Engineer: The binder covers a helical surface on a tetratricopeptide repeat protein from Bradyrhizobium, where alanines and larger hydrophobic side chains lie between charged residues.

The target sequence is MDPRKRRVGAASYERIRRFDLADQAYAQAIRLGGETVQILNDQGYSYMLRGNLSAARRKFEKAYSLDPGNPVIANNLELLNGSRRFIERPPNNQP

The starting minibinder, 93 residues long, is SFKKEQNRLLSEFLSLIKEITAPPLQKVLPKLKRLKAKVGEAIKAVKESGESKEVRESGLKFFKNFYKALTLVIKLTKKEIVKELKEAGLIPN

The predicted pose of the binder on its target:
């Protein structure tokens, strides 16, 4: 839980509940079509919006393992690496 | 044979999920309802298709489950809208 949310009051609670709603909707999408590259990428973006960069990276890495060389996923991983210059990973390309 | 339509409607669903965290949530609700209607039309199209019984049953299972999932997400979205209006003081309680 982001401690800044306690300082914002009702708007902070709305944002928390909206991410919870989105997570429930993603769970439904996964039940329908599985953990596809698209869903994993969208979940990664959702975690970025929450500031949970470790969870976002985990989702993007799983998406990349399913579709290596995907430029959208690679760009997302590069965005995370740029925000954390000290934590770079070699590309895990499996052609 | 229904895989393209399944993927297209799922992609629309994913696009709407991304909108959930953006104000106003009220704009997402009618889009979810329209998507549910599209899934309802897909159910009709599968039933009326000339495909084999096996293909039709597989498509119906997918689209009926999709319809149920959208019904749940719509319900949850309505509840969240009501809670936000109450917290904003725009409706009682």
């Amino acid at each position: 839980m982001d401690p800044r949310k306690r300082r914002v009051g009702a708007a902070s609670y709305e944002r928390i509940r909206r991410f919870d709603l989105a997570d429930q909707a993603y769970a439904q999408a996964i039940r329908l079509g599985g953990e596809t590259v698209q869903i994993l990428n969208d979940q990664g973006y959702s975690y970025m919006l929450r500031g949970n960069l470790s969870a976002a990276r985990r989702k993007f890495e799983k998406a990349y393992s399913l579709d290596p060389g995907n430029p959208v996923i690679a760009n997302n991983l590069e965005l995370l690496n740029g925000s954390r210059r000290f934590i770079e990973r070699p590309p895990n390309n499996q052609p | 044979s229904f895989k393209k339509e399944q993927n297209r409607l799922l992609s629309e669903f994913l696009s709407l999920i991304k909108e959930i965290t953006a104000p106003p949530l009220q704009k997402v609700l009618p889009k979810l309802k329209r998507l549910k209607a599209k899934v309802g039309e897909a159910i009709k199209a599968v039933k009326e298709s000339g495909e084999s019984k096996e293909v039709r049953e597989s498509g119906l299972k997918f689209f009926k489950n999709f319809y149920k999932a959208l019904t749940l997400v719509i319900k949850l979205t309505k509840k969240e809208i009501v809670k936000e209006l109450k917290e904003a003081g725009l409706i009682p309680n």

How do they meet?

Analyst: All structures and binding effects here are predictions, and none is a measurement. Binder helix 1 lays L10, F13, L14, I17, I20 and T21 along a strip that includes target F19, L21, A22, A25, Y26, A29, L32 and I39. Helix 3 runs alongside, from target L32 to the charged E14, R17 and R18. Helix 2 adds binder L25. Each mutant is compared with the parent sequence, meaning the best design so far, and substitutions always refer to the binder.

Engineer: Is F62N a neutral change as far as binding goes?

Analyst: Yes, it is predicted to be roughly neutral, so the parent sequence stays. This helix 3 position loses its contact with target L32, but binder Q6, F13 and A69 gain contacts there, which may compensate.

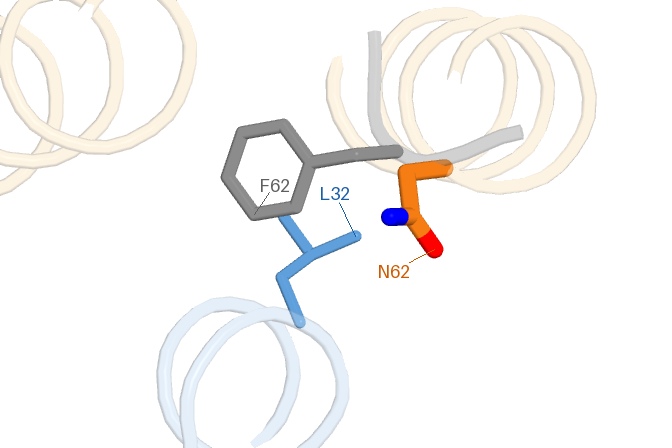
F62N beside target L32, with the old side chain gray, the new one orange and target residues blue. Here and below, any dashes link polar atoms that lie close in one sampled model; the text goes by what most predictions agree on, which may be fewer bonds.

Engineer: Which way does F13E/L14F shift affinity?

Analyst: Sharply downward, in the prediction. In helix 1, F13 covers target A25 and A29, while L14 meets target Y26, Q38 and I39. The mutant cannot be placed reliably, so its contacts are unknown. A charge over the alanines or a bulky ring at position 14 could each spoil the fit.

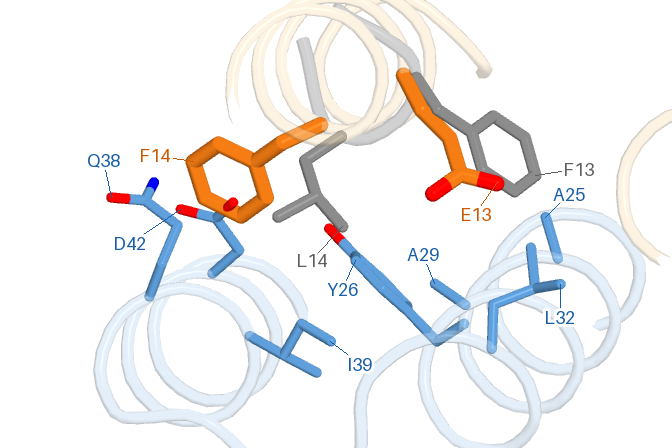
F13E/L14F laid onto the parent's pose, near target A25, Y26, A29, Q38 and I39.

Engineer: How does K18H/N65K look for binding?

Analyst: Poor; predicted binding weakens. Binder K18 in helix 1 forms a salt bridge with target D42, while the shorter, mostly neutral histidine holds no lasting contact. In helix 3, K65 gains contact with target R31 and L32, including a hydrogen bond to the R31 backbone. That gain may not cover the lost charge pair.

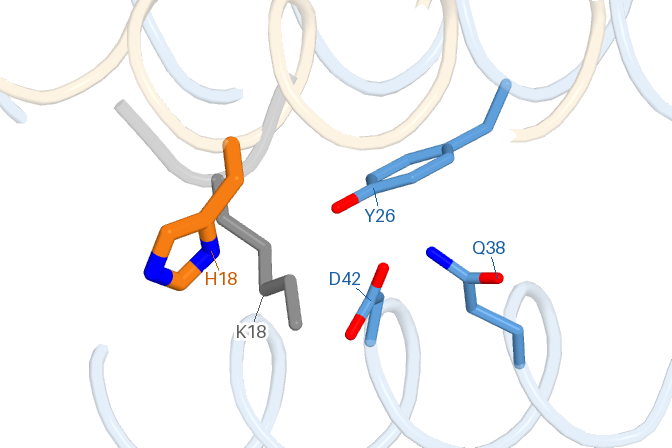
K18H with target Y26, Q38 and D42.

Engineer: Is T21I/S58A/L72F neutral?

Analyst: No, it is predicted to be very detrimental. Binder T21 rests against target R18 and F19, binder L72 meets target Q28, and binder S58 has no regular partner. No dependable bound arrangement emerges for the mutant, so the contacts cannot say which substitution is responsible.

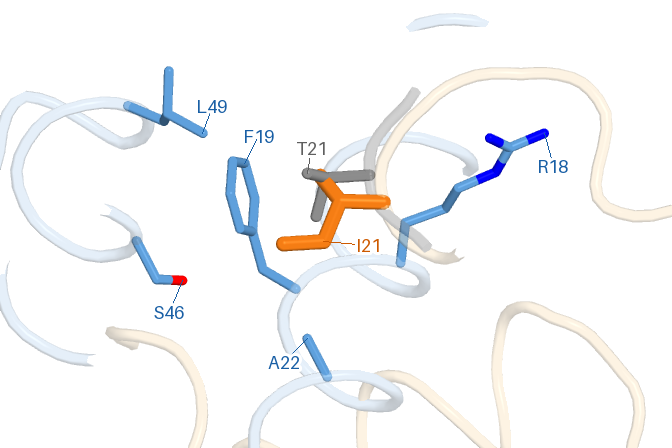
T21I laid onto the parent's pose, among target R18, F19, A22, S46 and L49.

Engineer: Predict the direction in which T21N/L25A shifts affinity.

Analyst: Downward; computed affinity drops a long way. Binder N21 keeps target F19 but lets go of R18, which the alanine at binder position 25 still reaches. Binder F13 also loses target A25, and binder E84 leaves target E14. Removing nonpolar bulk around target R18 may loosen the wider interface.

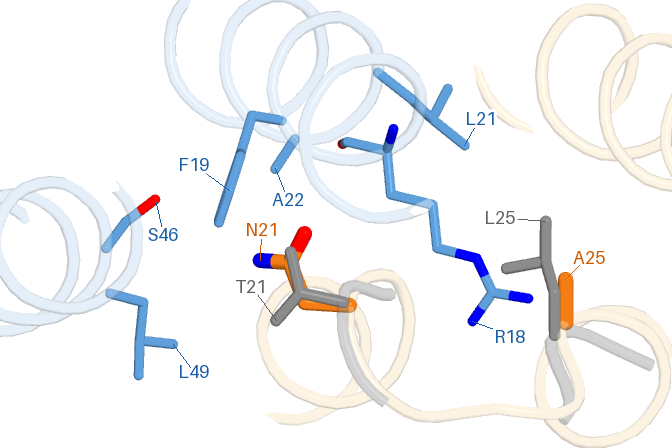
T21N/L25A near target R18, F19, L21 and A22.

Engineer: How does T21Q/E80W look?

Analyst: Unfavorable, with weaker modelled binding. Binder Q21 leaves target R18 and F19 for target A22 and hydrogen bonds to Y26 and S46. In helix 3, W80 exchanges a salt bridge with target R17 for contact with target R18, D20 and L21. Binder I20 and L76 also lose packing, so the new contacts seem to displace more useful ones.

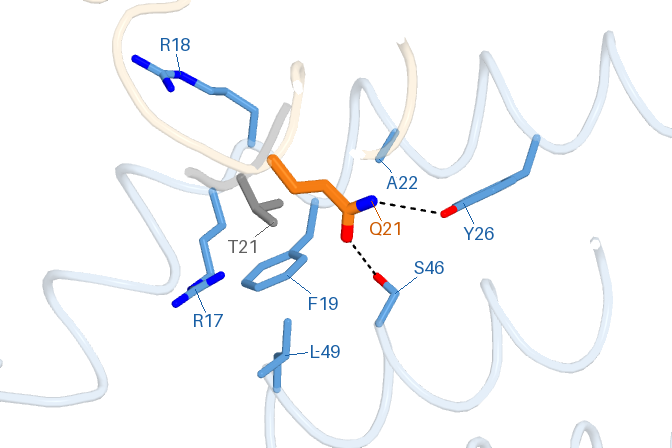
T21Q among target R18, F19, A22, Y26 and S46.

Engineer: Does F66I leave binding unchanged?

Analyst: No, it is predicted to be beneficial, and it joins the parent sequence. Both side chains sit against target L32 from helix 3. With isoleucine, binder L10 gains target A29, and binder F13 shifts from target A25 to L32. The smaller side chain may let helix 1 settle differently in this background.

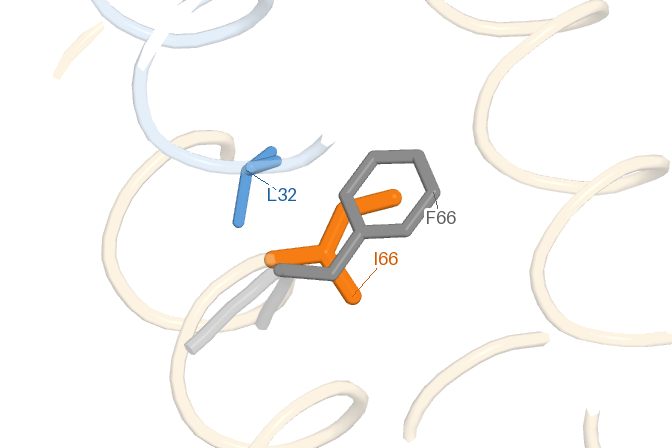
F66I beside target L32.

Engineer: Which way does L14E/L76V/K83R move affinity?

Analyst: Downward, as modelled. Glutamate at binder position 14 keeps target I39 but loses Y26 and Q38. In helix 3, the shorter V76 keeps target L21 but loses Q24, and R83 leaves a positive charge beside target R17, as lysine does. The reduced packing is a plausible cause.

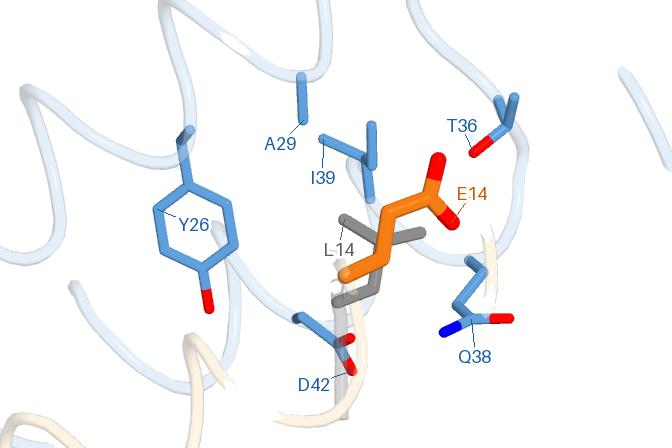
L14E near target Y26, Q38, I39 and D42.

Engineer: How does S11G/E84R look for binding?

Analyst: Very poor; predicted binding deteriorates greatly. In helix 3, E84 pairs with target R18 despite lying near target E14, and arginine pairs with E14 instead. Glycine removes a faint contact with target Q38 and may destabilize helix 1, where K18 loses its salt bridge to target D42. Either substitution could contribute.

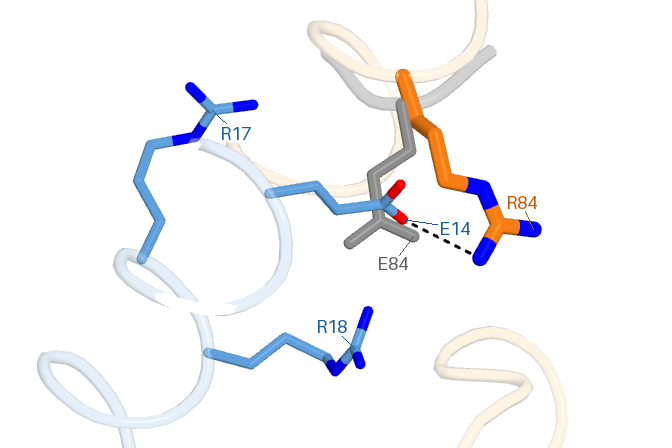
E84R with target E14, R17 and R18.

Engineer: Is N65D a neutral change?

Analyst: Yes, expected binding is about the same, and the parent sequence stays. Both side chains only graze target L32, so the added charge probably has little to interact with.

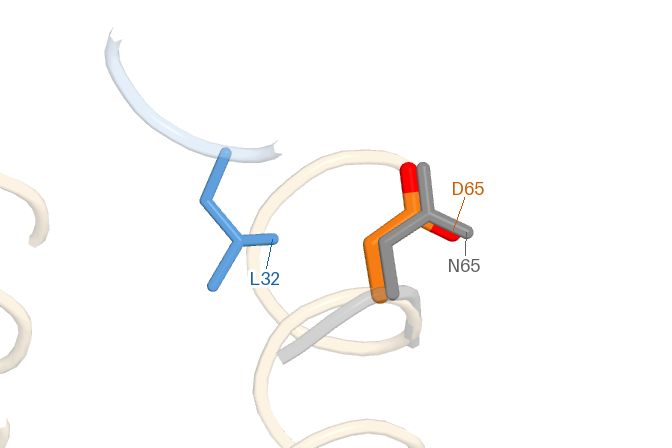
N65D beside target L32.

Engineer: In which direction does F13Y/A22G shift affinity?

Analyst: Neither; predicted affinity hardly moves, and the pair is not kept. Binder Y13 hydrogen bonds to the backbone of target A25 but gives up Q28 and L32. The backbone hydrogen bond to target R18 passes from binder position 22 to P23. Binder L10 and F62 lose target L32 while binder N65 gains it, so the exchanges may cancel.

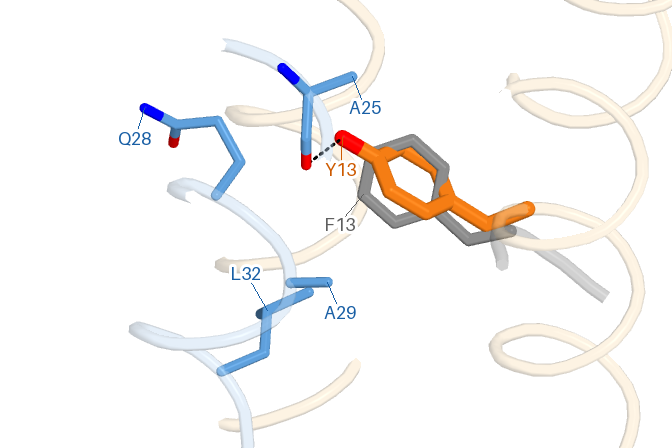
F13Y with target A25, Q28, A29 and L32.

Engineer: How does I17N look?

Analyst: Very poor, with far weaker predicted binding. Binder I17 lies in the middle of helix 1's contact face, against target A22, A25 and Y26. Asparagine loses target A22, and the salt bridge from binder K18 to target D42 also goes. An amide probably pays to shed water here without finding a hydrogen-bond partner.

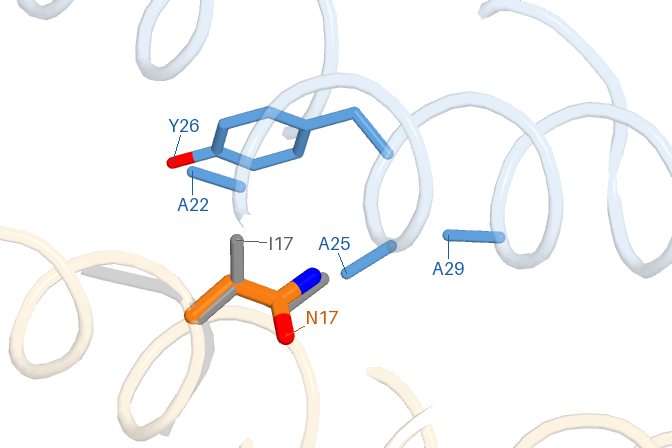
I17N among target A22, A25, Y26 and A29.

Engineer: Is F13Y/L76Q neutral for binding?

Analyst: No, it is computed to be detrimental. Binder Y13 again bonds to the backbone of target A25, while binder Q76 keeps target L21 and hydrogen bonds to Q24. Binder L10, I20 and L72 all lose packing. Tyrosine is tolerated alongside A22G, which casts suspicion on the polar Q76 without isolating it.

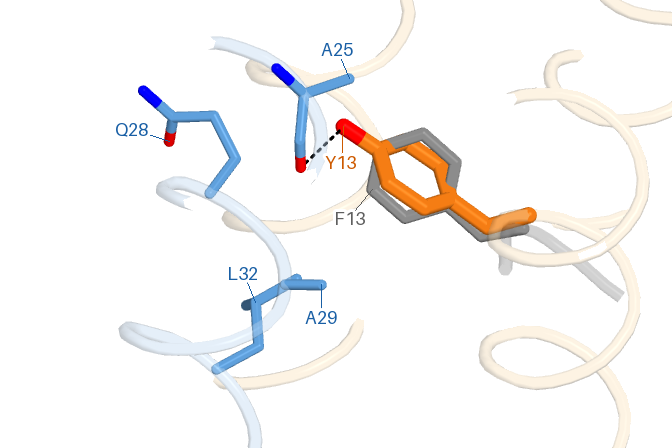
F13Y near target A25, Q28, A29 and L32.

Engineer: Predict how L10M/E80Q shifts affinity.

Analyst: Steeply downward, by the prediction. Methionine keeps the helix 1 contacts with target A29 and L32. Uncharged binder Q80 loses the salt bridge to target R17 and meets L21 instead. Target R18 also loses its hydrogen bond to the binder I20 backbone and its contact with binder T21. Disruption around these arginines seems the likelier cause.

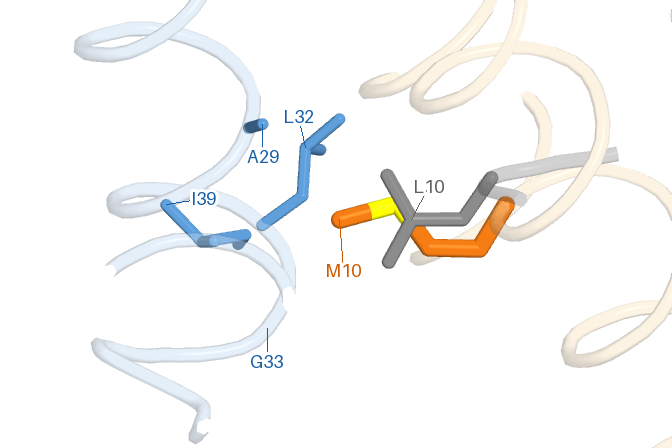
L10M with target A29, L32, G33 and I39.

Engineer: How does P23A/K78E look for binding?

Analyst: Promising: predicted binding improves, and both substitutions join F66I in the parent sequence. In the loop after helix 1, proline only brushes target R18, whereas A23 takes over the backbone hydrogen bond from binder A22. A freer backbone may suit that bond. Binder position 78 stays clear of the target, so contacts cannot explain any contribution from it.

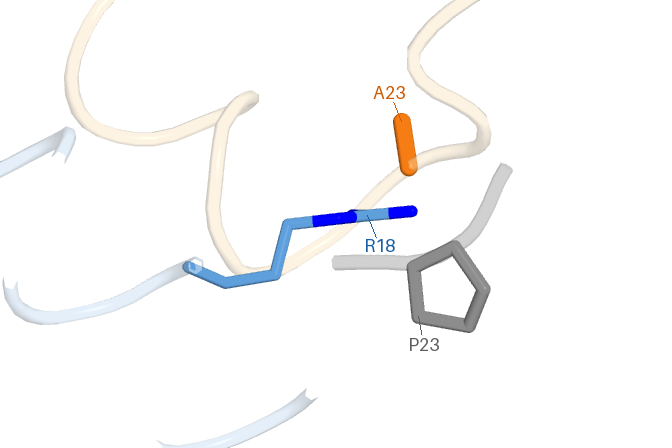
P23A beside target R18.

Engineer: Is A23S/L25F/E80R a neutral change?

Analyst: No, it is predicted to be strongly detrimental. Binder S23 keeps the backbone bond to target R18, and binder F25 adds contact with target L21. Binder R80 swaps the salt bridge with target R17 for one with D20, while bonding to the R17 backbone. Binder T21 loses target R18. Charge reversal or crowding by the ring may disturb this region.

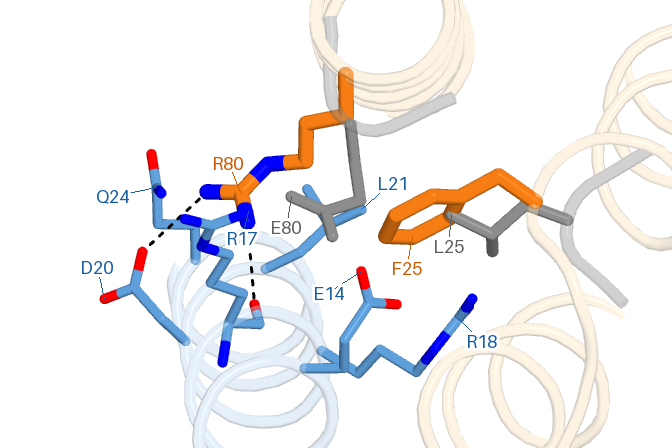
E80R and L25F near target R17, R18, D20 and L21.

Engineer: Which way does A69E shift affinity?

Analyst: Far downward, as computed. In helix 3, alanine sits against target Q28. Glutamate keeps that contact and adds target L32 and a salt bridge to R31, while binder F13 loses target Q28. These contacts do not readily explain the drop. Perhaps a large, charged side chain is costly where the helices approach closely.

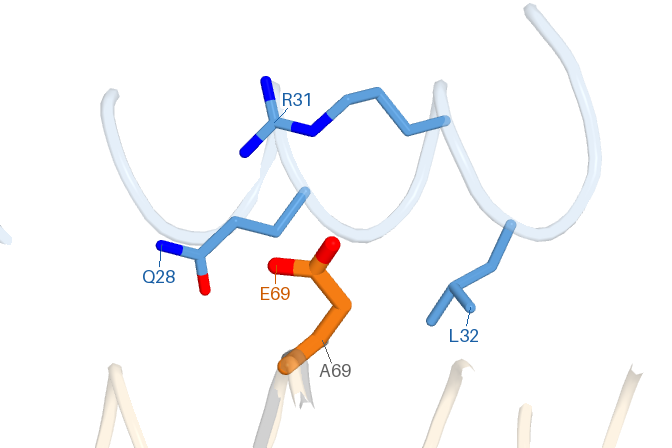
A69E with target Q28, R31 and L32.

Engineer: How does L25K/F62N look?

Analyst: Very poor; expected binding falls greatly, and the mutant's placement is too uncertain to read contacts. In the parent sequence, L25 lies against target R18 and F62 against target L32. F62N alone is roughly neutral in the starting design, so I suspect the positive lysine beside that arginine.

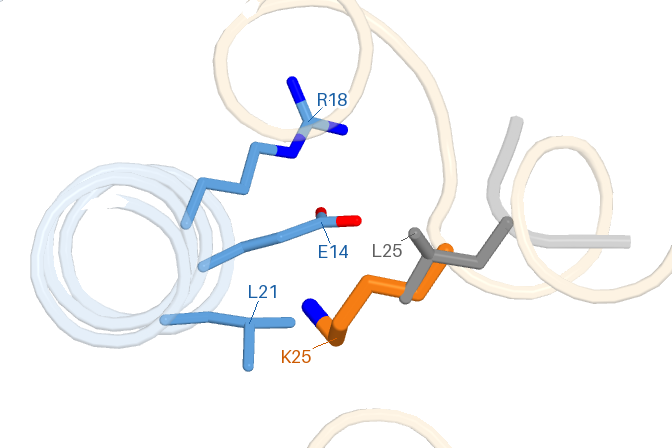
L25K laid onto the parent's pose, near target E14, R18 and L21.

Engineer: Is N65D/I66F/K83I neutral as far as binding goes?

Analyst: No, it is predicted to be beneficial, and it becomes the parent sequence. Binder D65 still grazes target L32, the restored F66 rests on it, and binder F13 moves from target Q28 back to A25. Binder I83 only skims target R17 but removes a positive charge beside it. Relief of that repulsion is plausible, since N65D alone is about neutral and isoleucine is favored at 66 earlier, but no mutant isolates K83I.

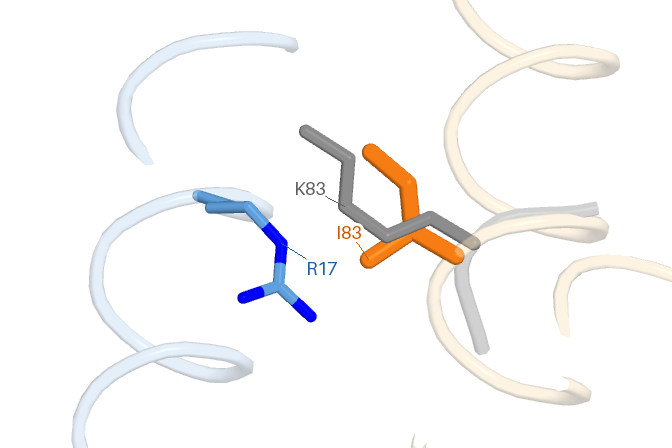
K83I beside target R17.

Engineer: Which design comes out best overall?

Analyst: That one, with far better predicted binding than the start. It carries P23A/N65D/K78E/K83I, and position 66 is phenylalanine again.

Its sequence is SFKKEQNRLLSEFLSLIKEITAAPLQKVLPKLKRLKAKVGEAIKAVKESGESKEVRESGLKFFKDFYKALTLVIKLTEKEIVIELKEAGLIPN

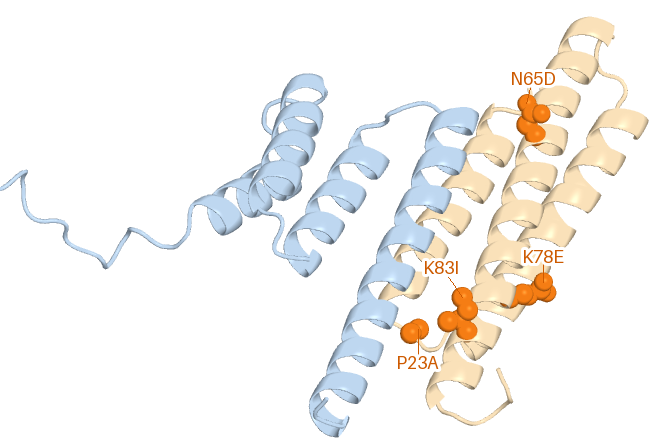
The whole final complex, with the target pale blue, the binder pale orange and side chains that differ from the start as orange spheres.

Engineer: What does this target want from a binder?

Analyst: The predictions favor a hydrophobic helix 1 face, with binder L10, F13, L14, I17 and I20 covering the target's alanine-rich strip and its neighbors. The clearest case is I17, where a polar substitution alone is very costly. On helix 3, they favor a small residue at 69, leucines at 72 and 76, and phenylalanine or isoleucine at 66, depending on the background. Binder positions 62 and 65 tolerate asparagine and aspartate, respectively.

Around target R17 and R18, they favor acidic binder E80 and E84, with E87 also pairing there, and possibly an uncharged residue at 83. Target R18 is further held by the binder's T21 and L25 side chains and its backbone at 20 and 23. Most of these preferences are inferred from combined substitutions.

The changes to avoid are polar or charged groups in the middle of the hydrophobic face, glutamate at 69, and disruption of the contacts around those target arginines. A new hydrogen bond or salt bridge often accompanies weaker predicted binding, so weigh it against the packing and charge pairs it displaces.